Q: The target is a winged helix-turn-helix transcriptional regulator from Actinomycetota.

Its sequence: MRPVNRDPAAPLGLADQVAAELRRAIADGEAAVGERLPPAKDLAAVLGVNRNTVLAALRALRDEGLVDFRRGRGVIVAGTPERGAVVVRAGELVRLARHLGYGTEELVEIIRAVR

The starting nanobody, numbered sequentially along its chain: EVQLVESGGGLVKPGGSLRLSCAASGFTFDDYVTAWFRQAPGKEREFVSAIVDKGFILYARSVKGRFTISRDNAKNSLYLQMNSLRAEDTAVYYCAATELGKAGDNGLDNFYWGQGTLVTVSS

Folding the sequences together gives this model.
Amino acid sequence: MRPVNRDPAAPLGLADQVAAELRRAIADGEAAVGERLPPAKDLAAVLGVNRNTVLAALRALRDEGLVDFRRGRGVIVAGTPERGAVVVRAGELVRLARHLGYGTEELVEIIRAVR
Amino acid sequence: EVQLVESGGGLVKPGGSLRLSCAASGFTFDDYVTAWFRQAPGKEREFVSAIVDKGFILYARSVKGRFTISRDNAKNSLYLQMNSLRAEDTAVYYCAATELGKAGDNGLDNFYWGQGTLVTVSS
């Protein structure tokens, strides 16, 4: 059994650390918007982590709007870290609007009226 | 026959620079993952930097901003420029390569490895 150990120099779980490394690579321009990321198993081997850890990291980046999972077999860079922050906040707004019964067109009008 | 031969290691003072080279024969780097790993005395081998699919580059956190990986496919060579060297960078540096999509789930089983080149950072 692997002990649960919180090293002060390692404040993130493995998936979060992998996500941070990939987010950094995107921010540095190693993959431009529209480019495909390498396969998860190649990333896992290089980074020394389980493939599922890489997949969890990629899902986090998708939720941030940094990557998009394409039908078929690819993960595509969809945005920058700065845009990802906006996408996260927009997702929160969309979920609230759906809960309150607003449609997409109504939400767009609300957004356009914000100063 | 596939071979990877590292060169460029040596003794350098803290804050200094070295450039490592890795020459490949028996295959071309087209469609290969190429990487640098290192192993310090008494430690496990650790990731340093890699060029993965289509030029996607990764760096270990400890070297980001100080090390630069590059590849010259015409010369079939991989490079690691190491700047602002620190004592903790002392290690044997290994060049490694595998075909895209051939890496194992939990390891480096399908990588070809060079013999290593020693880098010593000491005042």

A: All the structures and binding changes here are computed predictions, not experimental observations.

Q: If we swap in G55E and I57D, does the binder hold onto the target any differently?

A: Not really; predicted binding is about the same. In the binder's CDR2, position 55 only grazes target Glu30, as either glycine or glutamate. Binder Asp57 keeps the isoleucine's contact with that residue and adds a backbone hydrogen bond, but it also brings two negative charges together, so the effects may cancel. The starting design remains the baseline.

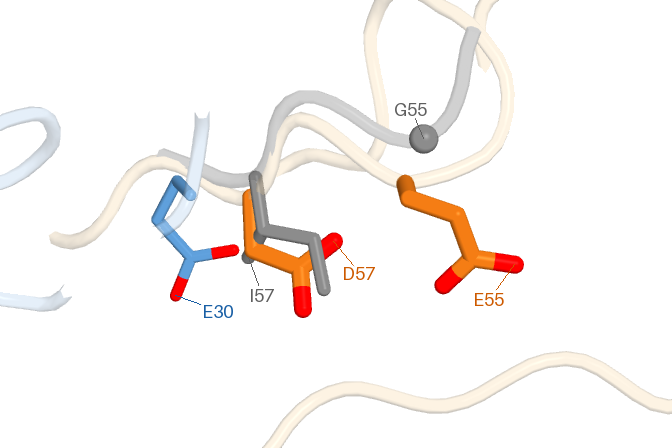
G55E and I57D beside target Glu30, with old side chains in gray, new ones in orange and target residues in blue. Only one of the repeated predictions is pictured each time, with dashes for its possible hydrogen bonds; a bond that most other predictions lack is treated as absent in the text.

Q: Following I57N, how does the binder compare with the baseline?

A: It is predicted to bind comparably, so the baseline stands. Binder Asn57 rests against target Glu30 and gains a backbone hydrogen bond to it, this time without a like charge. Elsewhere, binder Val52 reaches target Leu43, and binder Ala103 forms a backbone hydrogen bond with target Lys41. These extra contacts bring no clear benefit.

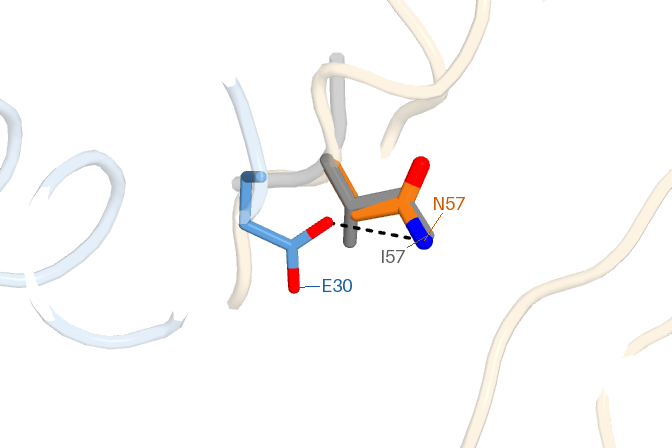
I57N beside target Glu30.

Q: With G101R, would the binder hold the target more firmly?

A: No, far less firmly, according to the prediction. Binder Gly101, in CDR3, makes backbone hydrogen bonds with target Lys41 and Asp42. The arginine variant has no reliable placement on the target. Glycine lacks a side chain and permits unusual backbone angles, either of which may let the loop approach this helix.

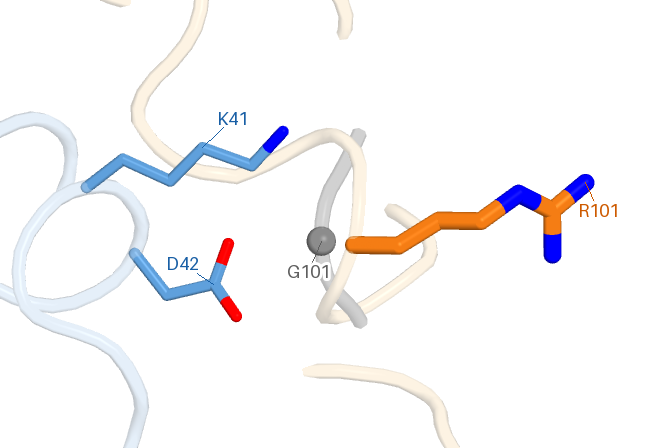
G101R overlaid on the baseline pose, with target Lys41 and Asp42.

Q: Claim: the F111I variant is a better binder than the baseline. Agree or disagree?

A: Disagree; it is expected to bind much worse. Binder Phe111, in CDR3, only brushes target Ala45 and Val46, yet with isoleucine the complex cannot be modelled with confidence. Such light contacts do not explain so large a loss. Isoleucine branches right beside the backbone, which might disturb the loop's shape.

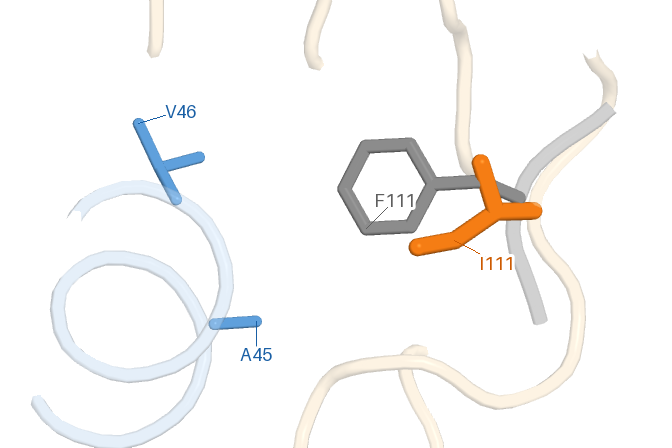
F111I overlaid on the baseline pose, with target Ala45 and Val46.

Q: I'm deciding whether to order the variant with A50Y and G104A. Does it bind better or worse than the baseline?

A: Neither; it is predicted to be about the same and is not carried forward. Binder Ala50 touches target Val46, while the larger tyrosine also reaches target Pro38 and Leu43. Binder Ala104 skims target Lys41 and Ala45, where glycine has no steady contact. Other contacts come and go, and losses such as the bond from binder Gly101 to target Lys41 may offset the gains.

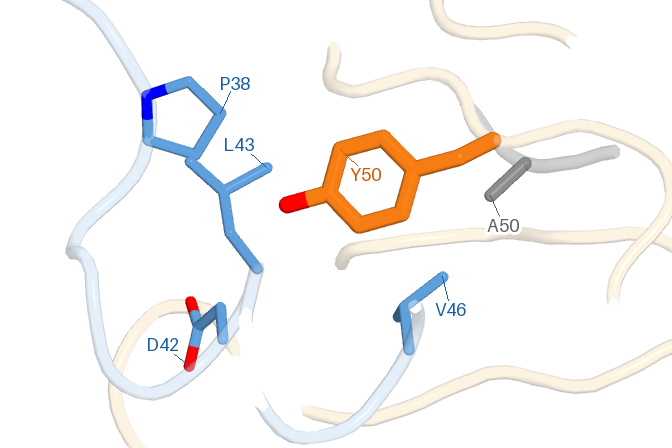
A50Y with target Pro38, Asp42, Leu43 and Val46.

Q: Does swapping in F56M change the binder's hold?

A: Yes, its predicted hold weakens. Binder Phe56, in CDR2, lies against a largely nonpolar patch formed by target Leu22, Ala25, Glu30, Ala31, Leu37, Pro38 and Leu43. With methionine, the binder's position is uncertain. Methionine is also hydrophobic, but its flexible, unbranched chain may suit this patch less well than a ring.

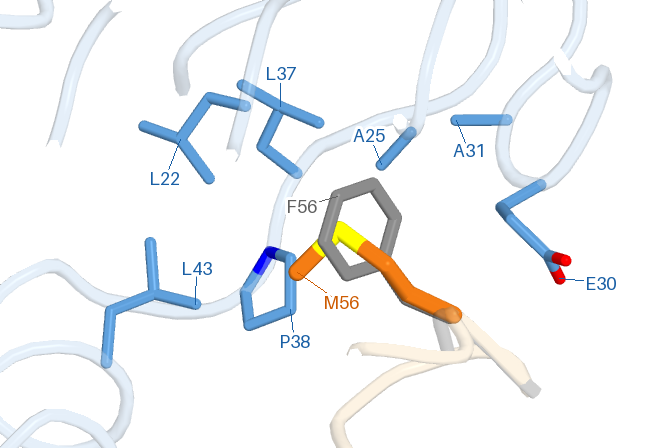
F56M overlaid on the baseline pose, with target Leu22, Ala25, Glu30, Ala31, Leu37, Pro38 and Leu43.

Q: After D53F and G55A, how does binding compare with the baseline?

A: It is computed to be worse. In the baseline, binder Asp53 leans on target Pro38 and binder Gly55 just reaches target Glu30. The variant gives no dependable structure to compare. A bulky ring or the loss of glycine's flexibility could upset the CDR2 loop, but the two effects cannot be separated.

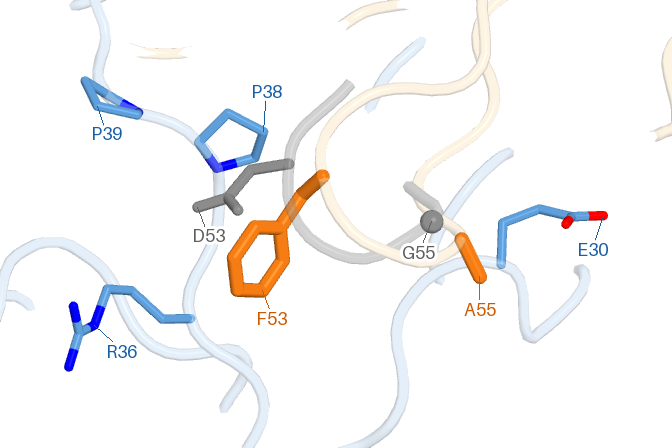
D53F and G55A with target Glu30, Arg36, Pro38 and Pro39.

Q: Would F56L give the binder a firmer grip?

A: No, the modelled grip is about as firm as before, and the baseline keeps phenylalanine. Binder Leu56 retains only target Pro38 from the ring's broad packing, but gains a backbone-to-backbone hydrogen bond with target Glu30. That bond may make up for the lost surface, so an aromatic ring does not appear essential.

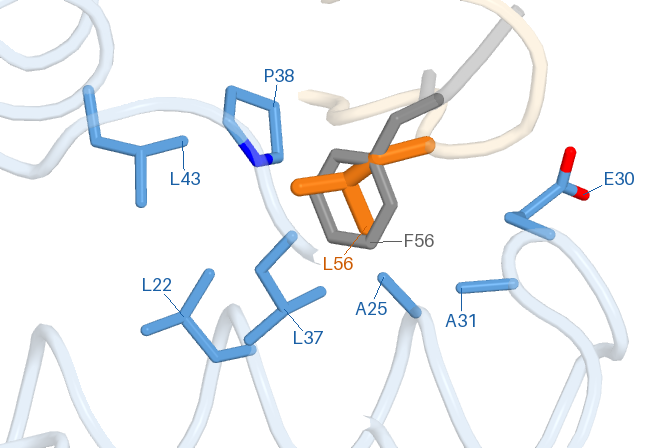
F56L with target Leu22, Ala25, Glu30, Ala31, Leu37, Pro38 and Leu43.

Q: Claim: V52I with A103P improves on the baseline. Agree or disagree?

A: Disagree; predicted binding is worse. Binder Val52 sits against target Pro38, and binder Ala103 against target Asp42. Where their replacements sit is unclear. Isoleucine could crowd the interface, or proline could restrict the CDR3 backbone, and neither can be blamed individually.

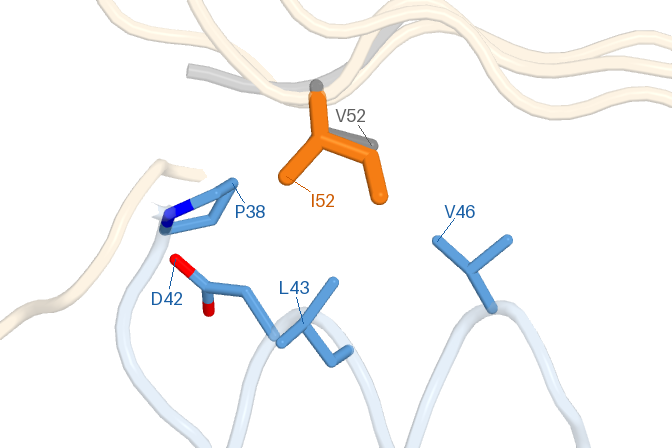
V52I with target Pro38, Asp42, Leu43 and Val46.

Q: If I order G101S, should I expect better or worse binding?

A: Worse; predicted binding drops sharply. No trustworthy arrangement emerges to show whether the backbone bonds from binder Gly101 to target Lys41 and Asp42 survive. Serine is small and neutral, so arginine's bulk and charge are unlikely to be the whole problem at this position.

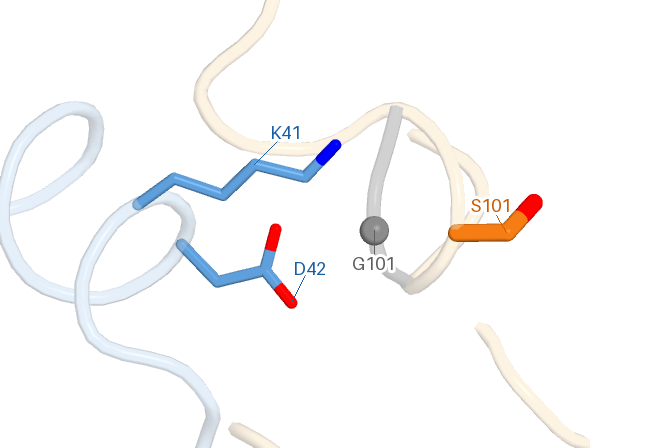
G101S overlaid on the baseline pose, with target Lys41 and Asp42.

Q: If we put in F56Y and G104F, does the binder hold on any differently?

A: Yes, it is predicted to lose much of its hold, with no well-defined binding position. Tyrosine adds a hydroxyl where binder Phe56 meets the nonpolar patch around target Leu37. Binder Gly104 has no steady target contact, but a large ring there could reshape CDR3. Either substitution, or both, might be responsible.

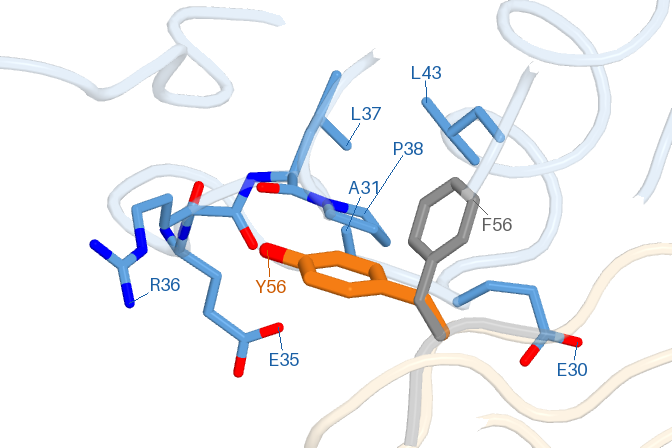
F56Y overlaid on the baseline pose, with target Glu30, Ala31, Glu35, Arg36, Leu37, Pro38 and Leu43.

Q: Following G101L, how does the binder measure up to the baseline?

A: It binds far worse in the prediction and cannot be placed reliably. Charged, small polar and hydrophobic replacements for binder Gly101 all fare badly. The likely reason is that its backbone bonds to target Lys41 and Asp42 need a closeness or geometry that side chains prevent.

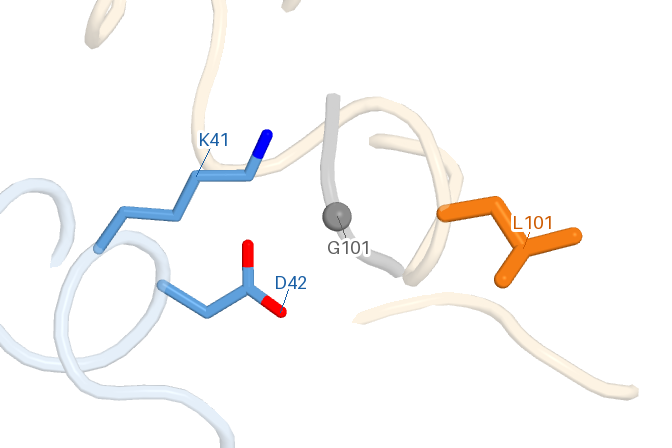
G101L overlaid on the baseline pose, with target Lys41 and Asp42.

Q: With V33A and L108A, would the binder hold on more firmly?

A: Yes, it is predicted to hold more firmly, and this variant becomes the baseline. Binder Val33, in CDR1, presses on target Asp42, whereas alanine only grazes target Val46. Binder position 108 gives up a faint contact with target Ala45, and binder Ile57 gains a backbone hydrogen bond to target Glu30. Smaller side chains may let the binder settle better, or spare a charged aspartate a greasy neighbour, but the credit belongs to the pair.

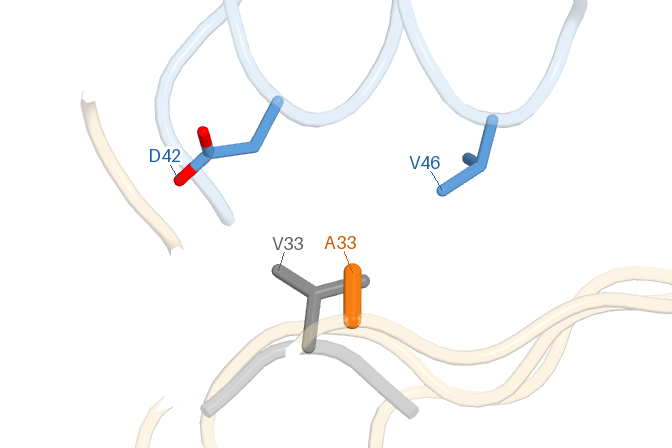
V33A with target Asp42 and Val46.

Q: Claim: adding F111L makes a better binder than this baseline. Agree or disagree?

A: Agree; predicted binding is far better, and F111L joins the baseline. Binder residue 111 rests on target Ala45 both before and after. The gains lie elsewhere: binder Ala35 and Phe37 now meet target Val46, and binder Ala103 meets target Lys41. Leucine may seat the binder more snugly along this helix. Its contrast with the equally sized isoleucine suggests that branching matters, although that variant lacks V33A and L108A.

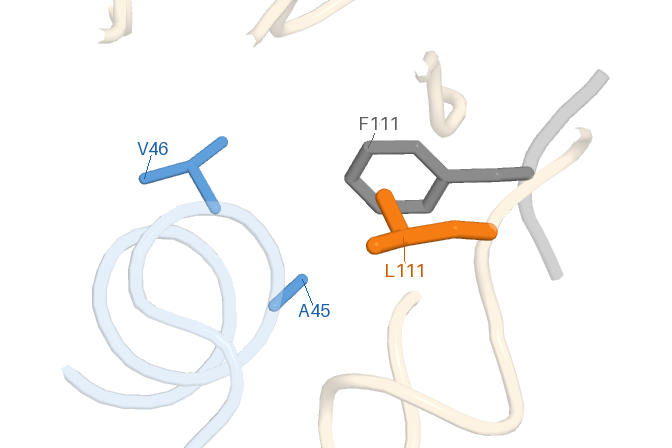
F111L with target Ala45 and Val46.

Q: I'm considering an order for F56E with G107L. Is it better or worse than the baseline?

A: Worse; computed binding falls steeply, and no convincing complex emerges. Glutamate puts a charge where binder Phe56 covers mostly nonpolar surface beside target Glu30. Binder Gly107 shares a backbone-to-backbone hydrogen bond with target Val49 in this baseline, and leucine could disrupt it. Both are plausible causes.

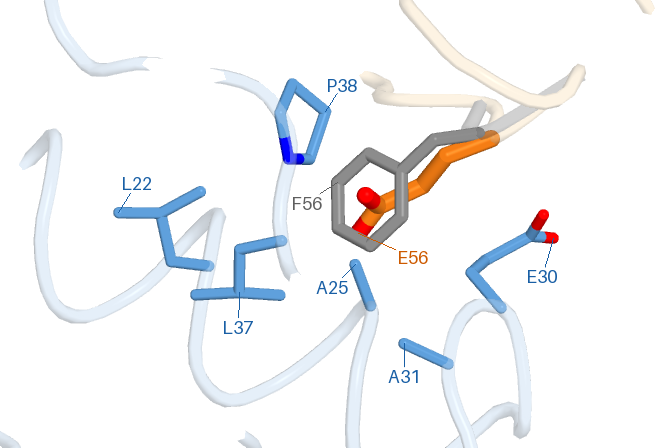
F56E overlaid on the baseline pose, with target Leu22, Ala25, Glu30, Ala31, Leu37 and Pro38.

Q: Does swapping in D53K and L58Y alter the hold?

A: Yes, the expected hold is much weaker, and the new contacts are too uncertain to describe. Binder Asp53 touches target Pro38, while binder Leu58 nestles against target Leu22 and Leu47. Tyrosine may be too large or polar for that leucine cluster, though the charge reversal at binder position 53 could also contribute.

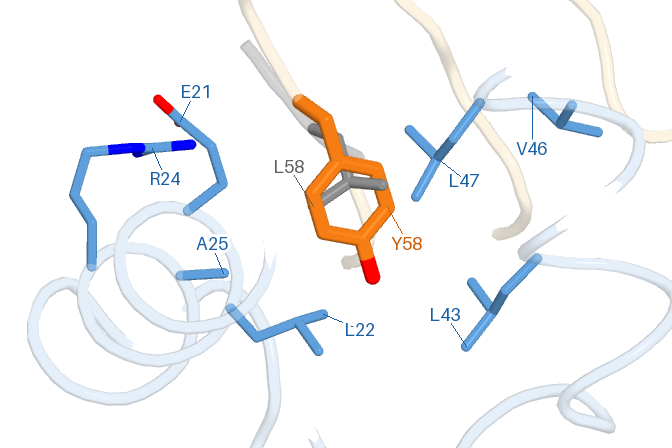
L58Y with target Glu21, Leu22, Arg24, Ala25, Leu43, Val46 and Leu47.

Q: After A103G, how does the binder compare?

A: It is modelled as binding comparably, so alanine stays. Binder Ala103 lies against target Lys41, whereas glycine only skims target Lys41 and Asp42. The methyl group seems to contribute little.

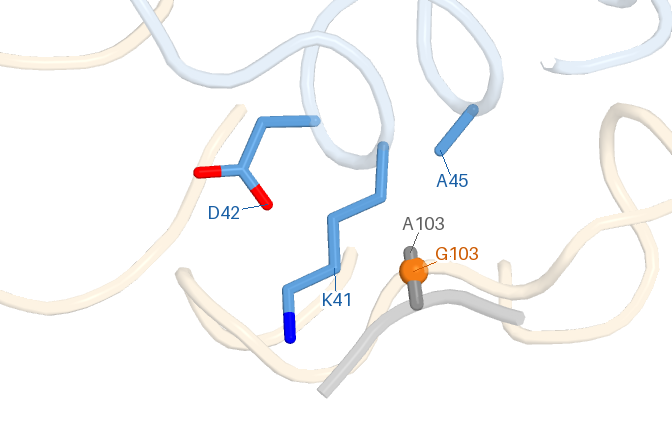
A103G with target Lys41, Asp42 and Ala45.

Q: Would F56T together with I57N make the binder hold more firmly?

A: No, the predicted hold is far weaker. Binder Thr56 loses the whole patch that phenylalanine covers and merely brushes target Asp42. Binder Asn57 has no steady contact, losing the isoleucine's packing and backbone bond with target Glu30. Because I57N alone is neutral in the starting design, the small, polar threonine is the likelier cause, though the backgrounds differ.

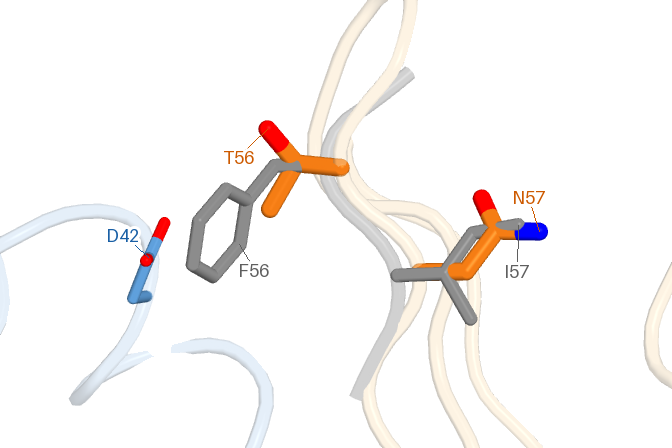
F56T and I57N with target Asp42, the baseline binder overlaid on the variant's pose.

Q: Which design comes out best overall?

A: The one carrying V33A, L108A and F111L, which has a confidently modelled interface and is predicted to bind far better than the start.

Its sequence: EVQLVESGGGLVKPGGSLRLSCAASGFTFDDYATAWFRQAPGKEREFVSAIVDKGFILYARSVKGRFTISRDNAKNSLYLQMNSLRAEDTAVYYCAATELGKAGDNGADNLYWGQGTLVTVSS

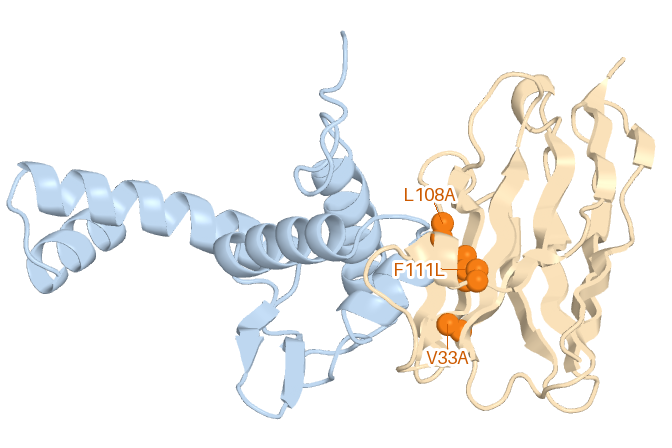
The whole final complex, with the target in pale blue, the binder in pale orange and the side chains of V33A, L108A and F111L as orange spheres.

Q: So what does this target want from a binder?

A: The predictions favor well-fitted nonpolar contact around target Ala45, Val46 and Leu47, supplied by binder Ala35, Phe37, Phe47, Ala50, Leu58 and Leu111. Leucine is preferred at binder position 111, along with alanines at 33 and 108 as a pair. The patch around target Leu22, Leu37 and Pro38 suits phenylalanine at binder position 56, with leucine comparable in the starting design.

Polar contacts border this packing. Binder Gly101 makes backbone bonds with target Lys41 and Asp42, binder Gly107 with target Val49, and binder Ile57 with target Glu30. Salt bridges join binder Lys64 to target Asp28 and binder Asp105 to target Arg51, although no variant tests them.

In the binder, the predictions argue against replacing Gly101, against isoleucine at 111 and against methionine at 56. Polar or charged residues at 56 and added bulk at 58 or 107 also look unfavorable, but only on the evidence of paired substitutions. Overall, they favor side chains that fit and let the loops lie close to the target over side chains that simply add contacts.